Designing an antibody against a DUF6894 domain

An antibody facing a surface that is part charged and part oily has two kinds of chemistry to satisfy. Charged groups need partners to replace the water they lose, while nonpolar groups need a close fit. The site on this target, a DUF6894 domain-containing protein from Alphaproteobacteria, posed both problems. All structures and outcomes described here were computed, and none was measured.

Target sequence: MARYYFHLHDYVDVPDPEGQDLPDLAAAIAHAVQQARGLAGELIKETGRVVLSHRIDIEDADGAVLHTLRLADALSIEQ

Starting antibody variable domains: VH: QITLKESGPTLVKPTQTLTLTCTFSGFSSPDEEINASWIRQPPGKALEWLASIDEDDRKFNNPSLKSRLTVTKDTSKNQVVLTMTNMDPVDTATYYCARLRYLDPSGYVADVWGQGTLVTVSS VL: DIQMTQSPSSLSTSVGDRVTITCRASQGILDYLAWYQQKPGKAPKLLIYAASTLHSGVASRFSGSGSGTDFTFTISSLQPEDVATYFCQQYISIPWTFGQGTKLEIK

Folding the sequences together gives this model.
């Protein structure tokens, strides 16, 4: 168990001041994927626009960036 | 086709500062952003990641070396520069720069590497 | 830091043989695993990323599989030009770490 912080960087920066306790980084990435998909869904509904290079940064308690998840990482877009 | 070339001194004395430059050429798109890493390989040993600078100018250093490393980017010259302070004979290695590219379905990988430059640290 | 352990450290086999190299991560890395080929005096060349996705321009005799902690790299039929050292690398988190390499030779 470790505390992971999920900072959103889209049109504005939205810090995560509380964080969440998760078993490991793999679990933190799975959590971020769900957040990214929720965000993308809301953006599609509201504006019809998703910027695939927007990201969620997963940080530890010391502020070190452990993993960067782009919206493109969380989505599968097919033609 | 993107190519990368490392340049800088091949011999450095202990305690000196090493400065290496990675020059990018052959961009196929005028909008291409530089996302680069420095990676070294001591003779006969595994590759070791040193530092990265991404397209948002965020800088990441290997924690074991973080106080010694500075990475900067000059987009007007298509260059990424590594500075490493207080060189020691154990830092003798081939130093590579590599281009990081987002590849679907997973993250950033080093898909293009420079030829590397051997830096020897000796009295 | 995530440790990457390769097996075997060296391998000598014949042209046409199937080659298998394994890589184990000290903790889960999902499929954030790349394989590189490094010929003597040359820079590494990316062969496989996302554990199993063949990089553009790489011969189809190369393949990868696995997820989590246990990964396998395969050459289906060894060719003379495949003499090299092969490395795995995790890219789930910094510091990025590499396996110690597997030196592949032909008998």
């Amino acid at each position: 168990m470790a505390r992971y912080y999920f900072h959103l960087h889209d049109y504005v920066d939205v810090p995560d001041p509380e964080g969440q306790d998760l078993p490991d980084l793999a679990a933190a990435i799975a959590h971020a994927v769900q957040q990214a998909r929720g965000l993308a869904g809301e953006l599609i509904k509201e504006t019809g626009r998703v910027v695939l290079s927007h990201r969620i940064d997963i940080e530890d308690a010391d502020g070190a960036v452990l993993h960067t998840l782009r919206l493109a990482d969380a989505l599968s877009i097919e033609q | 086709q993107i190519t990368l070339k490392e340049s800088g001194p091949t011999l450095v004395k202990p305690t000196q500062t090493l400065t290496l430059t990675c020059t990018f050429s052959g961009f196929s798109s005028p909008d291409e952003e530089i996302n680069a890493s420095w990676i070294r390989q001591p003779p006969g040993k595994a590759l070791e990641w040193l530092a990265s600078i991404d397209e948002d100018d965020r800088k990441f250093n290997n924690p074991s070396l973080k106080s010694r490393l500075t990475v900067t980017k000059d987009t007007s010259k298509n260059q990424v520069v590594l500075t490493m302070t207080n060189m020691d004979p154990v830092d003798t290695a081939t130093y590579y720069c590599a281009r990081l590219r987002y590849l679907d379905p997973s993250g950033y990988v080093a898909d293009v590497w420079g030829q590397g430059t051997l830096v020897t640290v000796s009295s | 830091d995530i440790q990457m352990t390769q097996s075997p450290s060296s391998l000598s086999t014949s042209v046409g043989d199937r080659v298998t190299i394994t890589c184990r991560a000290s903790q889960g890395i999902l499929d954030y695993l790349a394989w590189y080929q490094q010929k003597p005096g040359k820079a590494p060349k990316l062969l496989i990323y996302a554990a199993s996705t063949l990089h553009s321009g790489v011969a189809s005799r190369f393949s990868g599989s696995g997820s989590g902690t246990d990964f396998t790299f395969t050459i289906s039929s060894l060719q003379p030009e495949d003499v090299a050292t092969y490395f795995c690398q995790q890219y789930i988190s910094i510091p990025w770490t590499f396996g110690q390499g597997t030196k592949l030779e032909i008998k």

Residues are numbered sequentially along each chain, without an antibody numbering scheme. In the starting model, the heavy chain faced the target's charged Arg55, Asp57, Arg70 and Asp73, while the light chain lay against target Ala26 and Ile29 on a helix and His67 on a strand. A script chose the substitutions, and each trial was built on the running best and compared with it.

1. With heavy E55Y/R58E/Y108Q, the binder was predicted to bind less tightly. Heavy Glu55 had formed a salt bridge with target Arg70, which heavy Tyr108 also lay against and hydrogen-bonded. Heavy Arg58 had paired with target Asp57 and hydrogen-bonded to Thr68. The variant could not be placed reliably on the target. Disturbing so much of the polar network probably hurt, but no single substitution could be blamed.

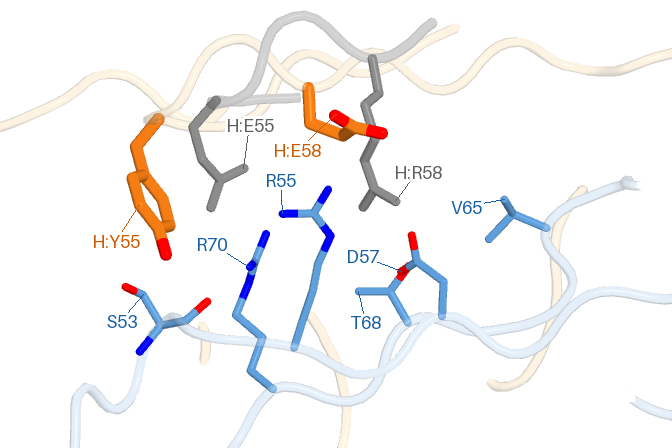
Heavy R58E and E55Y near target Arg55, Asp57, Thr68 and Arg70, with old side chains in gray, new ones in orange and target residues in blue. Dashes in these pictures mark polar contacts in a single prediction; some don't hold up in repeat predictions, and the text doesn't count them.

2. The heavy D54S/R58N variant lost predicted affinity. Both positions lay in the second heavy-chain binding loop, CDR-H2, where Asp54 had no steady contact with the target. The new binding geometry was uncertain, but a short, neutral asparagine could not have reproduced the salt bridge from heavy Arg58 to target Asp57, which may explain the loss.

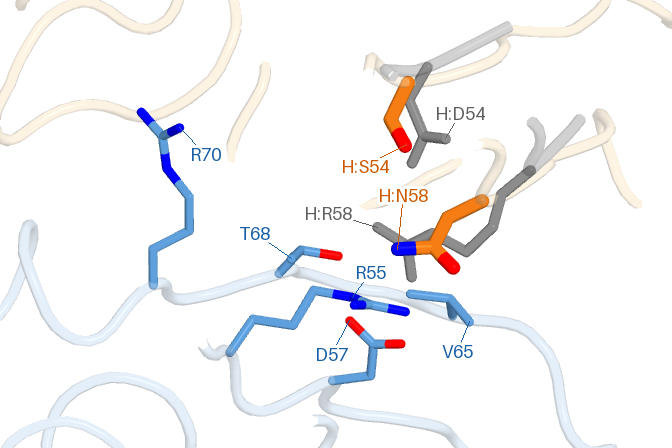
Heavy R58N and D54S with target Arg55, Asp57, Thr68 and Arg70.

3. Modelled binding with heavy Y108S and light S93L worsened. Heavy Tyr108, in CDR-H3, had offered target Arg70 a broad ring and a hydrogen bond, whereas light Ser93, in CDR-L3, had only grazed target Leu25 and Leu66. No dependable complex emerged, so the missing ring, the bulkier leucine or both could have been responsible.

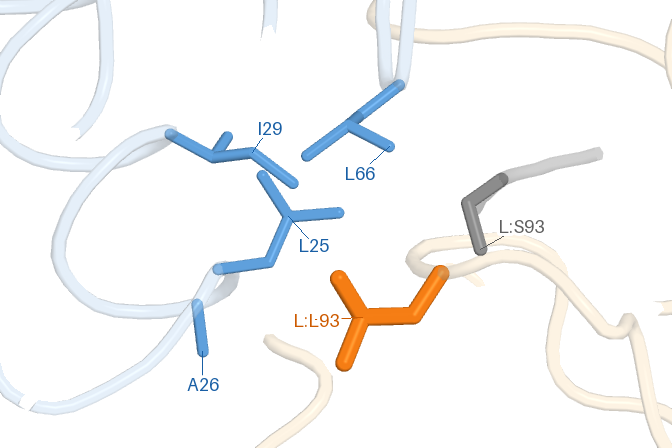
Light S93L beside target Leu25, Ala26, Ile29 and Leu66.

4. With light I92R, the binder was expected to hold the target less tightly. Light Ile92 had rested against target Ile29 while its backbone hydrogen-bonded to target His67. The arginine's placement remained unclear, but a long, charged side chain was probably a poor match for this nonpolar face of the helix.

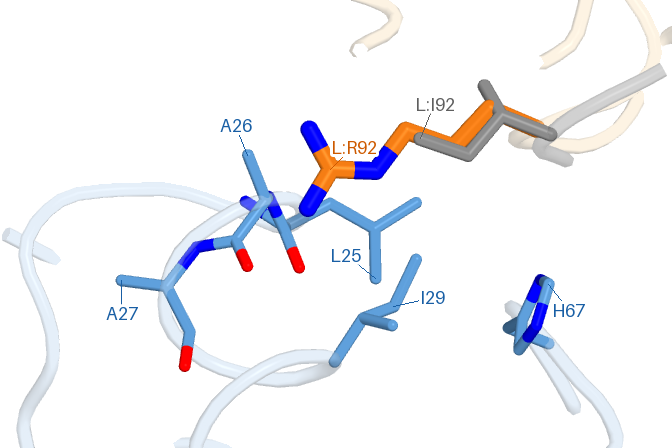
Light I92R, overlaid on the earlier design's pose, near target Leu25, Ala26, Ile29 and His67.

5. The heavy R58N and light I94L variant lost computed affinity. Light Ile94 had only brushed target Val65 and Leu66, and leucine preserved its oily character. Giving up the links from heavy Arg58 to target Asp57 and Thr68 seemed the likelier cause, although the paired change and the lack of a trustworthy structure left that unproven.

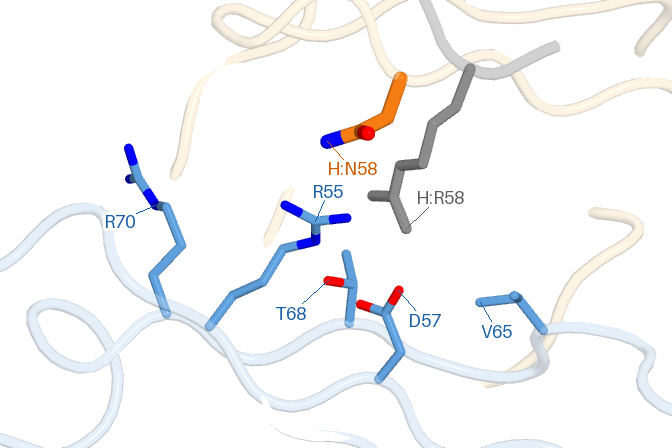
Heavy R58N among target Arg55, Asp57, Val65, Thr68 and Arg70.

6. Predicted binding with heavy G107D held about level. Heavy Gly107 had skimmed target Asp73, and the aspartate found no steady partner. Nearby, heavy Tyr102 traded its contacts with target Ala72 and Asp73 for packing and a hydrogen bond with Arg70, while heavy Pro105 settled against target Ala72. Gains and losses may have cancelled, and the starting design remained the running best.

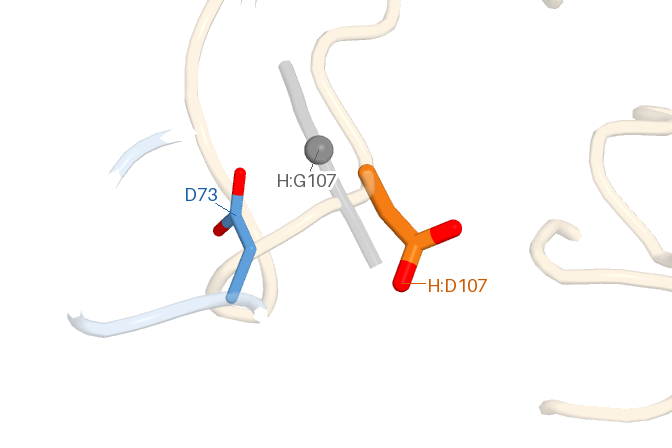
Heavy G107D and target Asp73.

7. With heavy Y102K, the binder was predicted to bind less tightly. The tyrosine had lain against target Ala72 and Asp73, hydrogen-bonding to both the backbone and side chain of the latter. Lysine might seem a natural partner for aspartate, but the variant had no well-defined bound arrangement. One possible reason was repulsion from nearby target Arg70.

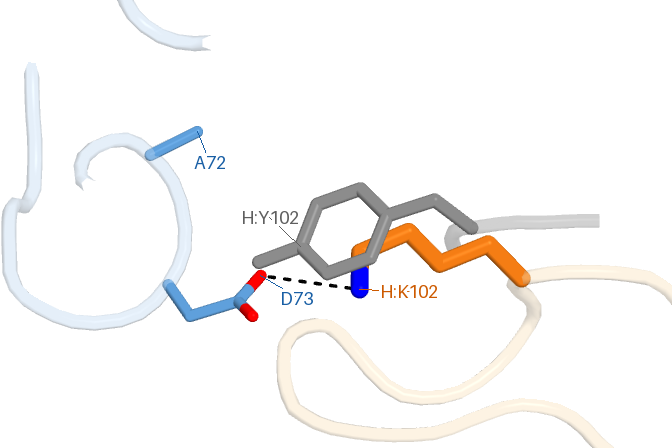
Heavy Y102K beside target Ala72 and Asp73.

8. The heavy Y102Q/Y108N variant gained predicted affinity and became the running best. Heavy Gln102 kept a hydrogen bond to target Asp73 and leaned against Arg70, while heavy Asn108 lost the tyrosine's hold on that arginine. Target Arg70 also gained a salt bridge with heavy Asp54 and packing from heavy Glu55. Removing both rings may have let it settle among the acidic residues of CDR-H2, though neither substitution was tested alone.

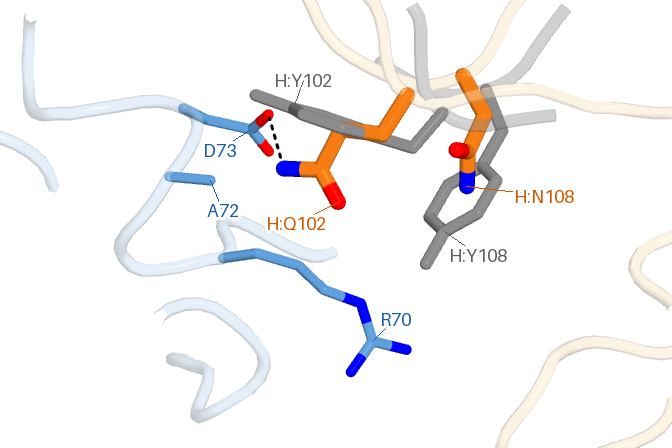
Heavy Y102Q and Y108N with target Arg70, Ala72 and Asp73.

9. Computed binding with heavy E55Y worsened sharply. Heavy Glu55 had supplied both packing and a salt bridge to target Arg70, and the tyrosine variant could not be positioned with any certainty. Made alone this time, the substitution suggested that a large, neutral ring could not stand in for that negative charge.

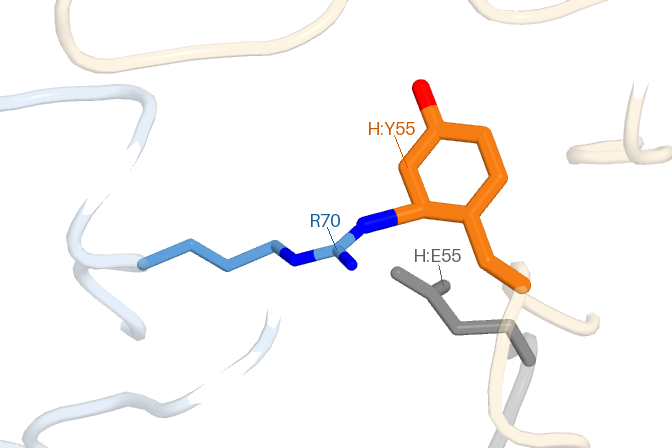
Heavy E55Y next to target Arg70.

10. With heavy D104Q, the binder was predicted to bind more tightly. Heavy Asp104 had scarcely reached target Ala72, whereas glutamine hydrogen-bonded to that residue's backbone. Glutamine is one carbon longer and can donate hydrogen bonds as well as accept them, which probably suited this spot. The substitution was carried forward.

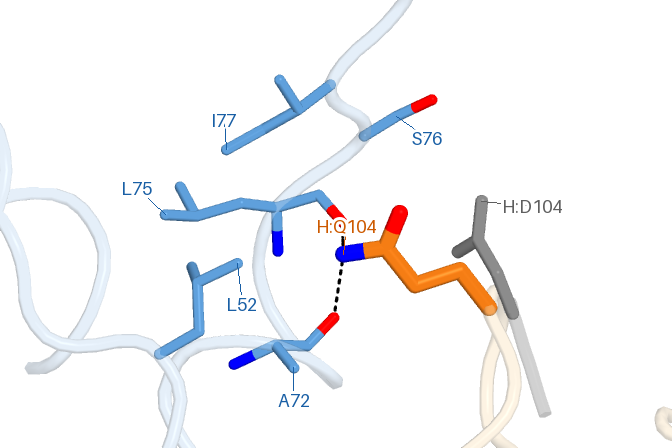
Heavy D104Q near target Leu52, Ala72, Leu75, Ser76 and Ile77.

11. The variant with heavy Q102Y/Q104D and light I94K lost modelled affinity and was set aside. Heavy Tyr102 regained broad contact around target Asp73, but heavy Asp104 gave up the hydrogen bond to target Ala72. Light Lys94 gained a backbone hydrogen bond with target Leu66 while bringing a charge near nonpolar residues. Undoing the previous gain probably contributed, and the added contacts evidently did not compensate.

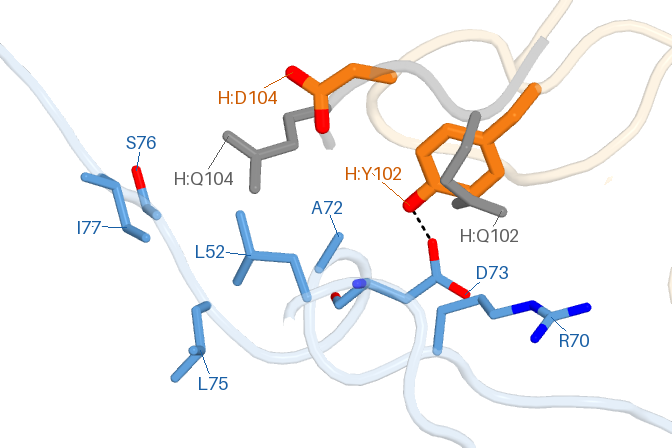
Heavy Q102Y and Q104D with target residues including Arg70, Ala72 and Asp73.

12. Predicted binding with heavy G107E and light I92V worsened greatly. Light Val92 kept the backbone hydrogen bond to target His67 but lost the isoleucine's contact with target Leu25 and Ile29. Heavy Glu107 found no stable partner, and heavy Gln102 lost its hydrogen bond to target Asp73, echoing trial 6. Either the smaller nonpolar side chain or the added acid could have driven the decline.

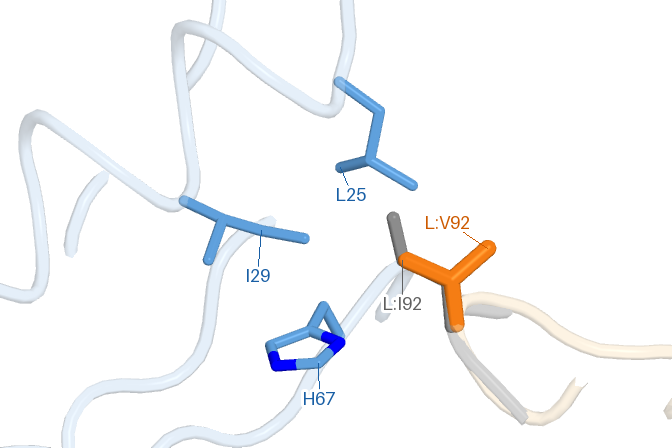
Light I92V facing target Leu25, Ile29 and His67.

13. With heavy R58E, the binder was expected to bind far less tightly. Heavy Arg58 had sat close to two like charges, target Arg55 and Arg70, and glutamate did form a salt bridge with the former. However, the links to target Asp57 and Thr68 disappeared, and light Leu30 lost contact with target Ile29. These losses apparently outweighed both the new bridge and the contacts gained elsewhere.

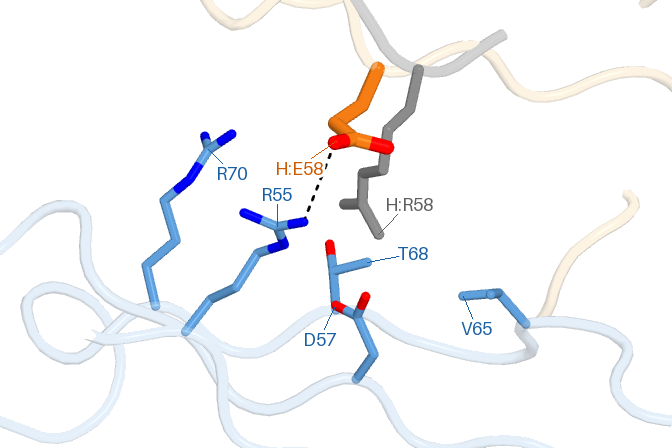
Heavy R58E among target Arg55, Asp57, Val65, Thr68 and Arg70.

14. The light P95Y variant gained a great deal of predicted affinity and became the running best. Light Pro95 had made no lasting contact, whereas tyrosine nestled against target Ala64 and Leu66. Light Ile92 now also reached target Ala26, and light Ile94 met target Val65 and formed a backbone-to-backbone hydrogen bond with Leu66. The ring probably covered unused nonpolar surface, and removing proline's constraint may have helped CDR-L3 fit more closely.

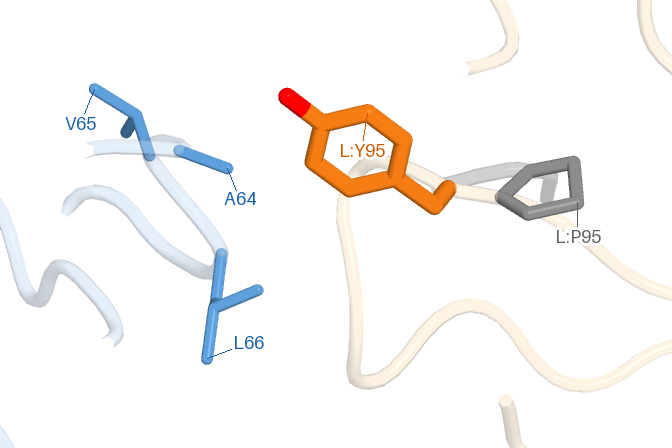
Light P95Y beside target Ala64, Val65 and Leu66.

15. Modelled binding with heavy D56L/N108K/A110M improved, and all three substitutions were kept. Heavy Asp56 had formed salt bridges with target Arg55 and Arg70, whereas leucine simply lay against Arg55, whose side chain has a nonpolar stem. Heavy Arg58 was no longer close to target Arg70, perhaps easing repulsion. Heavy positions 108 and 110 had no steady target contact before or after, so the contacts did not fully explain the gain.

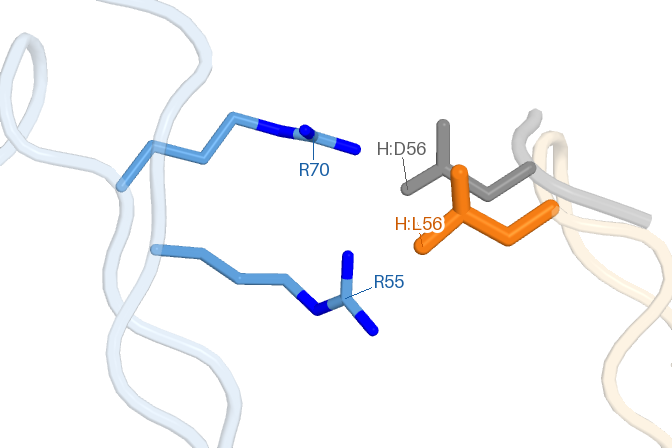
Heavy D56L with target Arg55 and Arg70.

The overall best design came from trial 15 and was predicted to bind far more tightly than the start, with a confidently modelled interface. Relative to the starting antibody, it carried heavy D56L/Y102Q/D104Q/Y108K/A110M and light P95Y.

Final sequence: VH: QITLKESGPTLVKPTQTLTLTCTFSGFSSPDEEINASWIRQPPGKALEWLASIDELDRKFNNPSLKSRLTVTKDTSKNQVVLTMTNMDPVDTATYYCARLRQLQPSGKVMDVWGQGTLVTVSS VL: DIQMTQSPSSLSTSVGDRVTITCRASQGILDYLAWYQQKPGKAPKLLIYAASTLHSGVASRFSGSGSGTDFTFTISSLQPEDVATYFCQQYISIYWTFGQGTKLEIK

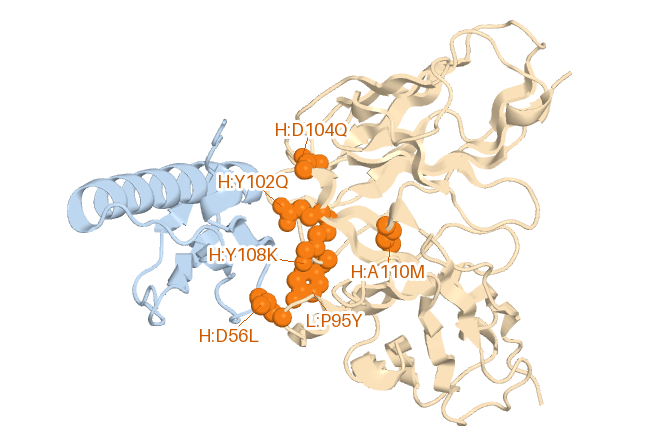
The final complex, with the target in pale blue, the binder in pale orange and side chains that differ from the start as orange spheres.

On the charged side of this target, the predictions favored specific partners: an acid at heavy 55 for target Arg70, and arginine at heavy 58 for target Asp57 and Thr68. Leucine at heavy 56 was accommodated against target Arg55, though only tested in combination. Near target Ala72 and Asp73, they favored neutral glutamines at heavy 102 and 104, although the hydrogen bond from heavy Gln104 was not among the final contacts. The unchanged heavy Pro105 and Ser106 also met target Asp73, with the serine reaching target His67 and Leu69.

On the nonpolar side, the predictions favored close coverage: light Leu30 and Ile92 against the target helix bearing Ile29, light Tyr32 against target His67, and light Ile94 and especially Tyr95 along target Ala64 to Leu66. They argued against tyrosine at heavy 55, charge reversal at heavy 58, lysine at heavy 102, and a charged or, less certainly, smaller side chain at light 92. Acids at heavy 107 showed no predicted benefit.